The target is a MarR-family DNA-binding transcriptional regulator from Bacillota.

Target sequence: MEKTLAYYVTVLRKDFKEYCSSELQKLGLTQGLFFFILYIGKHPNCSPSELSERLHMDAGHTNRTLTKLENSGFVLQDVNPDDRRAHILKLTKQGEEAFKIGHNLFSAWDNHILKDFSKKEKQDFLQTLDSLLKEGDHYVQPNMQPLNHRKCNIKK

Starting minibinder: SKEKMERIIELLEIIIGIVPGGPETEEARRRRNALLEQLREVLYQVEPTYAKLVDVMKEDPGMAFFYYFYFFSQ

The predicted pose of the binder on its target:
Amino acid sequence: MEKTLAYYVTVLRKDFKEYCSSELQKLGLTQGLFFFILYIGKHPNCSPSELSERLHMDAGHTNRTLTKLENSGFVLQDVNPDDRRAHILKLTKQGEEAFKIGHNLFSAWDNHILKDFSKKEKQDFLQTLDSLLKEGDHYVQPNMQPLNHRKCNIKK
Amino acid sequence: SKEKMERIIELLEIIIGIVPGGPETEEARRRRNALLEQLREVLYQVEPTYAKLVDVMKEDPGMAFFYYFYFFSQ
């Protein structure tokens, strides 16, 4: 029995999510902990109160999460030089490494799963997937026709 | 554009912050969906098929985390 497109899509989605979770787990991180690392890396010297406000989390939860990250060696809290009663957040060297891993997570998956593809094969495969999304675009269907980009292969 | 990509990232940060660990109140769901509809409009302006990601995030809220990684890495 031949496998269908629907079979491949559902399995690959599951495999990707498991890959990401496994990579984070090797670092000792959940998605929630890792989100804090990404946020702090993007917003260096932010305060715990700014983090709570931005992420709409109560201060207790924020402080417990930051304590876990400090104890695991990813985050530091320093005294704010402009207000010694306040703290600012920084990534450690280990935190910066985790930040980079998350930044590359999608490309790392692609490089792993598509390792046996030539550049042309990869390009053709991704272009085909893109055209499938346009054919199934329910959001824009009422007055928009998918472009007949099969004729774009007439190019040149 | 760079401004649209920054707006996408900002919206995703807020959306991820309000994703509940447990049962979601009706008010929280309504607020999250309103933010998702704002996100849909910006995503559509960047690339029409990106708007489909909002439907995925409504069905599976945890996917917002992965799309944050995707847009953050662009």
């Amino acid at each position: 029995m031949e496998k269908t497109l629907a079979y491949y899509v559902t399995v690959l989605r599951k495999d990707f999510k498991e890959y990401c979770s496994s990579e984070l787990q090797k670092l000792g991180l959940t998605q929630g902990l890792f989100f804090f690392i990404l946020y702090i890396g993007k917003h260096p010297n932010c305060s715990p109160s700014e983090l709570s406000e931005r992420l709409h989390m109560d201060a207790g939860h924020t402080n417990r999460t930051l304590t876990k990250l400090e104890n695991s060696g990813f985050v530091l809290q320093d005294v704010n030089p402009d207000d010694r009663r306040a703290h600012i957040l920084k990534l450690t060297k280990q935190g910066e490494e985790a930040f980079k891993i998350g930044h590359n997570l999608f490309s790392a998956w692609d490089n792993h799963i598509l390792k046996d593809f030539s550049k042309k094969e990869k390009q053709d495969f991704l272009q085909t997937l893109d055209s499938l999304l346009k054919e199934g675009d329910h959001y824009v269907q009422p007055n928009m026709q998918p472009l007949n980009h099969r004729k774009c292969n007439i190019k040149k | 554009s760079k401004e649209k990509m920054e707006r996408i990232i900002e919206l995703l940060e807020i959306i991820i912050g309000i994703v509940p660990g447990g049962p979601e109140t009706e008010e929280a769901r309504r607020r999250r969906n309103a933010l998702l509809e704002q996100l849909r409009e910006v995503l559509y302006q960047v690339e029409p098929t990106y708007a489909k990601l909002v439907d995925v995030m409504k069905e599976d809220p945890g996917m917002a985390f992965f799309y944050y990684f995707y847009f953050f890495s662009q």

All structures and effects on binding described here are computed predictions, presumably reasonable but not measured.

The first mutant carries V56S in helix 3 of the binder, where the valine only grazes target R13. After this replacement, predicted affinity holds level with the reference, meaning the best design so far, which for now is the starting one. The serine makes no lasting contact, and binder E13 and F66 lose their links to target R54 and F106, respectively. The valine seems to contribute little. A tie leaves the reference unchanged.

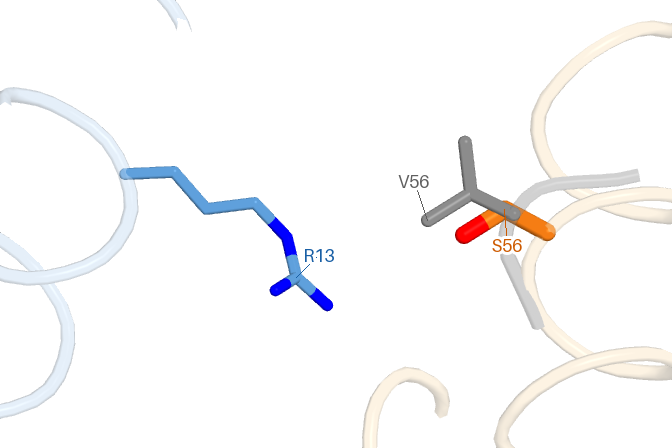
V56S near target R13, with the old side chain in gray, the new one in orange and target residues in blue. Here and below, any dashes link polar atoms that lie close in one sampled model; a bond that most other predictions lack is treated as absent in the text.

T49D changes a helix 3 threonine that rests against target L133 and K134. This mutant and the reference are predicted to be equivalent. The aspartate keeps the L133 contact and forms a salt bridge with K134, but it also sits near target D137. Attraction and repulsion may cancel.

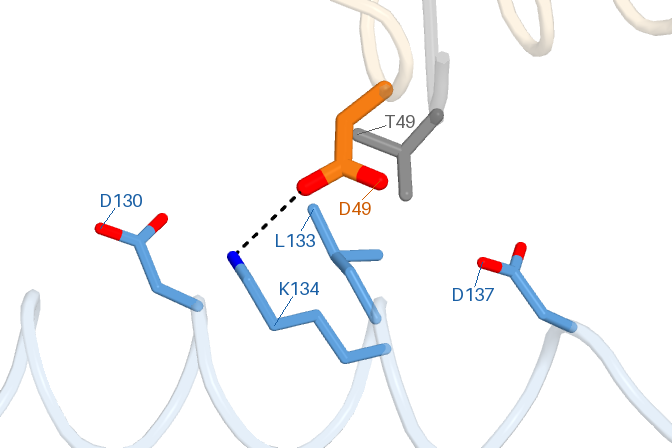
T49D with target D130, L133, K134 and D137.

A51M lengthens a helix 3 residue that has no regular partner on the target. What it does to modelled binding is leave it as is. The binder adopts a different pose, yet the methionine finds no partner either, which may be why the extra hydrophobic surface earns nothing.

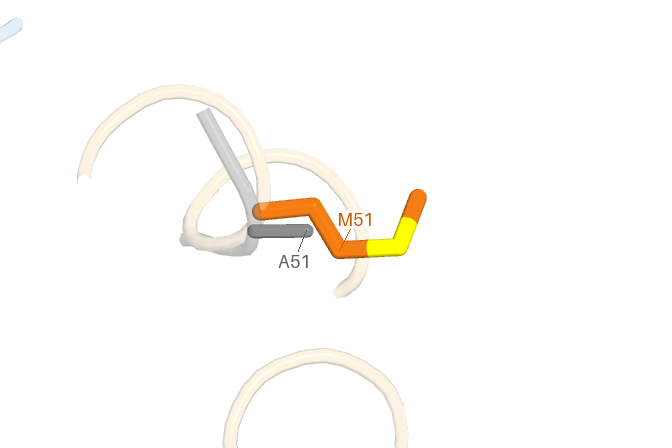
A51M, with the old binder laid onto the new pose and no target residue close enough to draw.

E10R reverses a charge in helix 1, where the glutamate brushes target R54. For this mutant, we'd expect binding on par with the reference's. The arginine does not settle against the target, suggesting that the original contact is too marginal to matter.

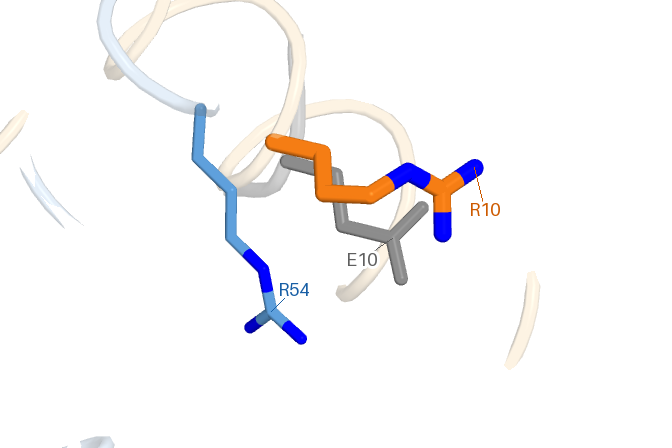
E10R near target R54.

K52T replaces a helix 3 lysine in light contact with target L133, G136 and D137. With it, the predicted association deteriorates, and the lysine stays. The mutant cannot be placed reliably on the target, so there are no new contacts to explain the result. Threonine's shorter reach or its β-branching, which suits helices poorly, could be responsible.

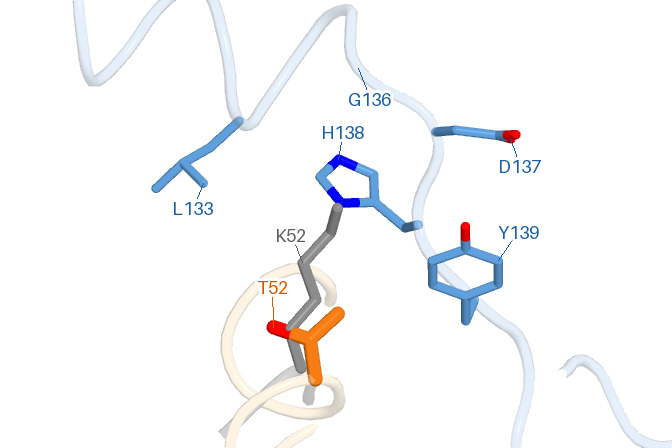
K52T with target L133, G136, D137, H138 and Y139.

E47Y alters a binder loop residue that skims target K134. As a result of the replacement, computed affinity neither rises nor falls. The tyrosine finds no stable contact, while binder T49 loses its packing against target L133, and binder F66 against target F106. The ring apparently has no surface to use here.

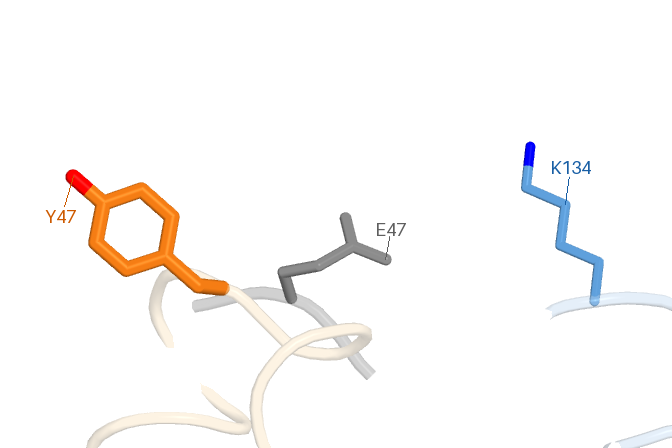
E47Y near target K134.

S73Q extends a helix 4 serine that lies against target H103. Set beside the reference, the mutant is predicted to bind equally well. The glutamine meets the same histidine, and binder E10 now leans on target R54. A longer polar side chain seems merely to do the serine's job.

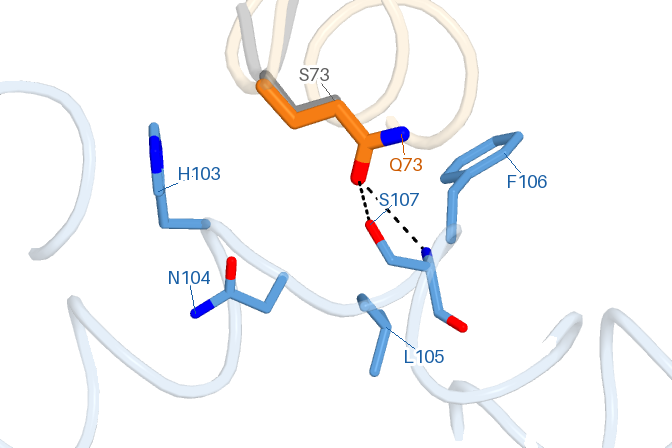
S73Q with target residues H103 through S107.

S73F puts an aromatic ring in place of that same serine beside target H103. Its effect is to leave predicted binding where it was. The phenylalanine reaches target L38, F99 and G102 as well as H103. The contacts do not explain why this wider hydrophobic packing brings no benefit.

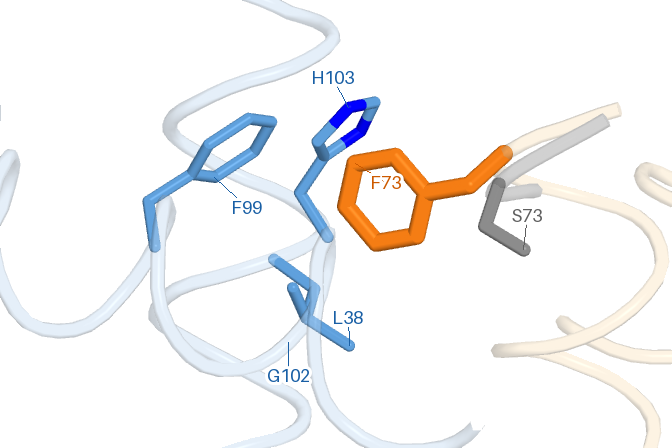
S73F with target L38, F99, G102 and H103.

F69A removes a helix 4 ring that sits against target F34, L38 and L105. We'd expect this mutant to bind more strongly than the reference, and it becomes the new reference. The alanine only grazes target L38, G102 and H103, but binder Y67 now packs against target F106. The ring may have crowded the interface, so that removing it lets the helix seat better.

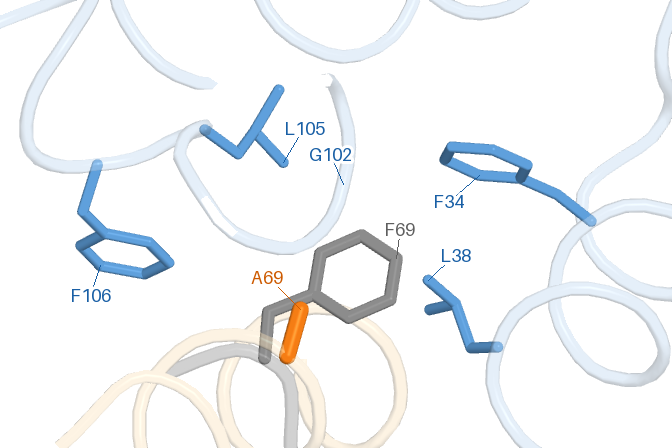
F69A with target F34, L38, G102, L105 and F106.

P20F replaces a helix 1 proline that makes no consistent contact with the target. With it, the modelled association seems to improve, and P20F joins F69A in the reference. The phenylalanine lies against target Q31 and G32, and a backbone hydrogen bond links it to target H61. Binder K52 also gains packing against target L133. Glycine has no side chain, so G32 plausibly leaves room for a ring; losing proline's backbone constraint may help too.

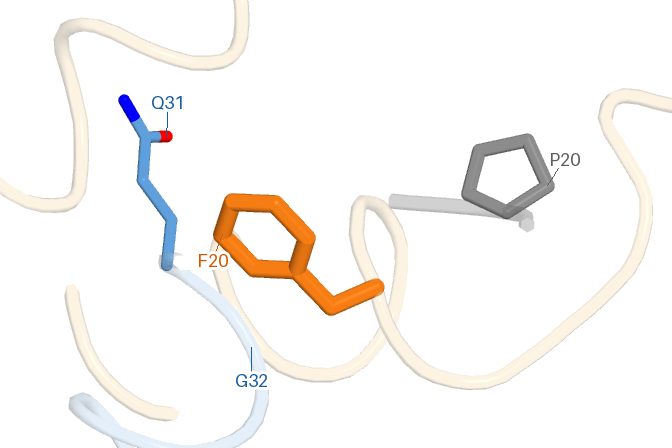
P20F near target Q31 and G32, with the old binder laid onto the new pose.

I16G strips the side chain from a helix 1 residue that presses on target F35. As a result, predicted affinity increases, and the replacement is carried forward. The glycine hardly reaches F35, but binder F20 now packs against that ring. Glycine usually costs helix stability, so the likely explanation is that the freed space, used by F20, outweighs that cost.

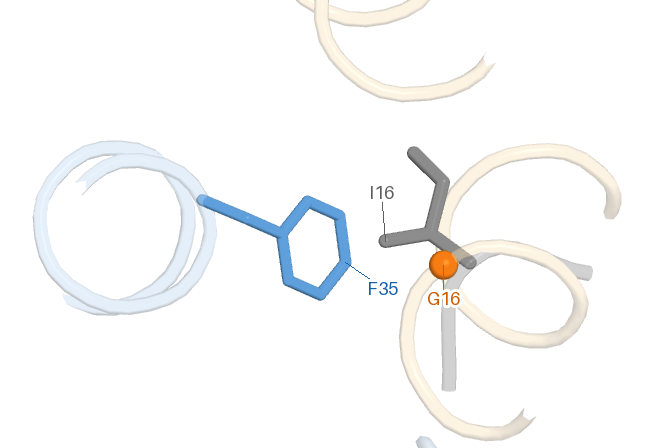
I16G beside target F35.

K52Y changes the lysine that, in the current reference, lies against target L133, hydrogen-bonds to its backbone and forms a salt bridge with target D137. Mutant versus reference is a predicted tie, so the lysine remains. The tyrosine instead contacts target H138, V140, Q141 and P142. Binder Y44 and A51 also reach P142, and binder R40 reaches target N143, while binder T49 lets go of target K134. One set of interactions seems to substitute for another, something the short threonine may be unable to offer.

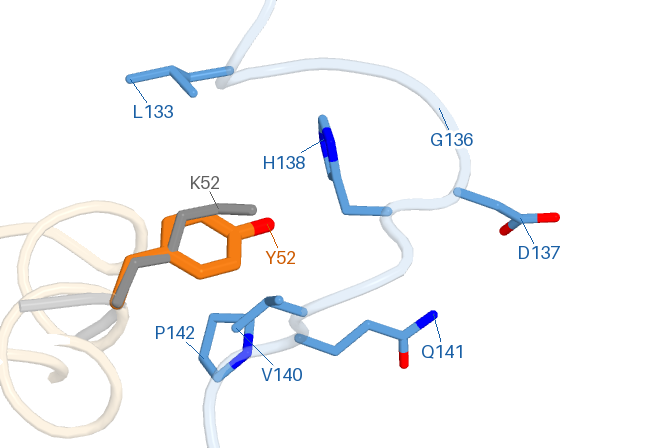
K52Y with target residues including L133, D137, H138, V140, Q141 and P142.

F66L trims a helix 4 residue nestled among target C20, Q31, L105 and F106. What this does to predicted binding is strengthen it, and the mutant becomes the reference. The leucine keeps C20, L105 and F106 but gives up Q31. Binder K52 loses its salt bridge to target D137, and binder F65 its contact with target L38. These losses do not explain a gain; perhaps the site is tight for a rigid aromatic ring.

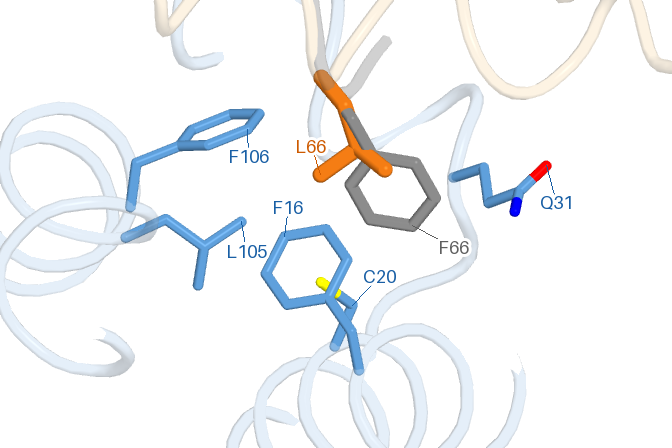
F66L with target F16, C20, Q31, L105 and F106.

E13Q neutralizes a helix 1 glutamate that rests on target Y39 and H43, hydrogen-bonds to H43 and pairs with target R54. Here we'd expect weaker binding than the reference's, so the glutamate is kept. The glutamine retains only the Y39 contact. Since the two side chains are nearly the same size, the loss probably reflects the missing salt bridge and hydrogen bond.

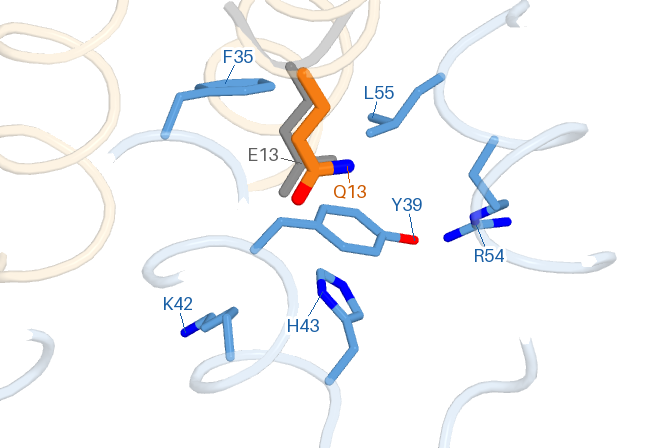
E13Q with target F35, Y39, K42, H43, R54 and L55.

L66S puts a small polar residue where the binder's leucine meets target C20, L105 and F106. With it, the computed association seems to hold, and the reference keeps its leucine. The serine touches only F106. That serine matches leucine, while leucine outperforms phenylalanine, suggests that shedding the ring matters more here than hydrophobic packing.

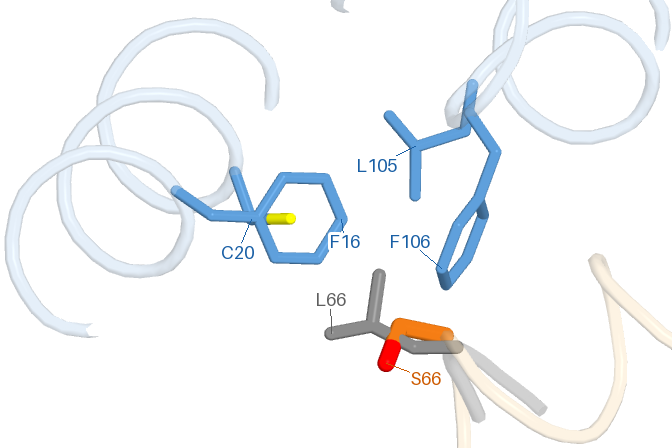
L66S with target F16, C20, L105 and F106.

F65Y adds a hydroxyl to a helix 4 ring seated against target Q31, F34 and F35. The result is no real change in predicted affinity, and the phenylalanine stays. The tyrosine keeps those partners and adds target L24. Binder K52 regains its salt bridge to target D137 and binder M63 meets target K17, while binder F72 loses target H103. The ring common to both residues probably does the main work.

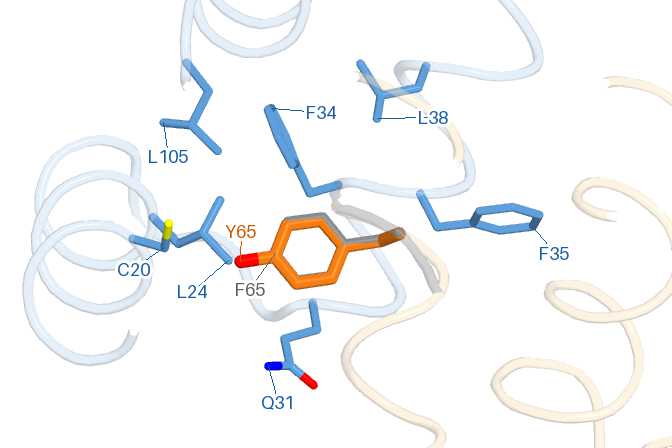
F65Y with target residues including L24, Q31, F34 and F35.

E47D shortens the binder's loop glutamate, which now lies near the similarly charged target D130. Compared with the reference, modelled binding is equivalent. The aspartate is also close to D130, so any repulsion presumably persists.

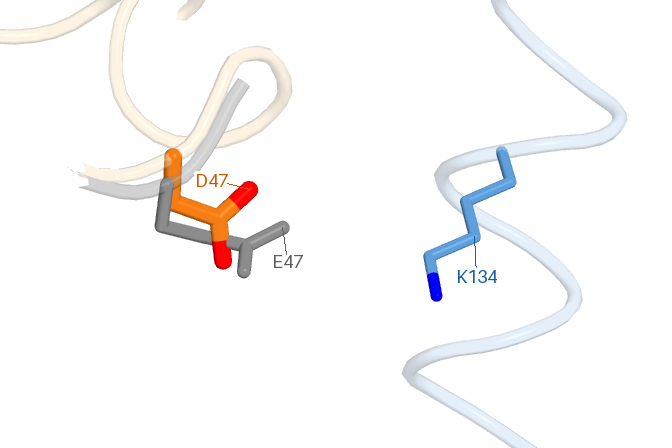
E47D near target K134.

The best design overall is I16G+P20F+F66L+F69A. It is predicted to bind far better than the starting design, and its interface is modelled with confidence.

Its sequence: SKEKMERIIELLEIIGGIVFGGPETEEARRRRNALLEQLREVLYQVEPTYAKLVDVMKEDPGMAFLYYAYFFSQ

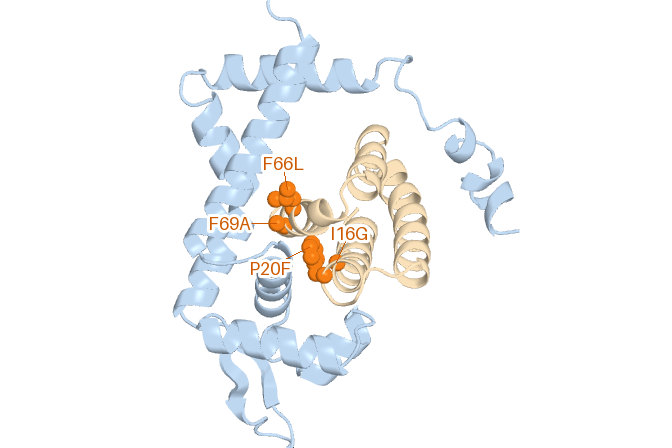
The whole I16G+P20F+F66L+F69A complex, with the target in pale blue, the binder in pale orange and the side chains that differ from the start as orange spheres.

For this target, the predictions favor an interface carried mainly by binder helices 1 and 4. On helix 1, they favor a negative charge at position 13, facing target H43 and R54, and an aromatic ring at 20, lying over target Q31, G32, F35 and F36. With that ring present, glycine is preferred to isoleucine at 16.

On helix 4, either phenylalanine or tyrosine serves at 65, against target F34 and F35. Position 66 does better with leucine, or apparently serine, than with phenylalanine, and position 69 does better with alanine. Around them, binder Y67 and Y70 meet target F106, while binder Y68 and F72 cover the patch around target L38, although none of these aromatics is varied here.

On helix 3, a large side chain at 52, lysine or tyrosine, appears suitable. Binder positions 10, 47, 49, 51, 56 and 73 tolerate the replacements tried without gaining from them. The predictions argue against neutralizing position 13, placing threonine at 52, and filling 66 or 69 with a bulky ring. Against this surface, leaving room for neighboring side chains seems to count for more than simply adding contacts.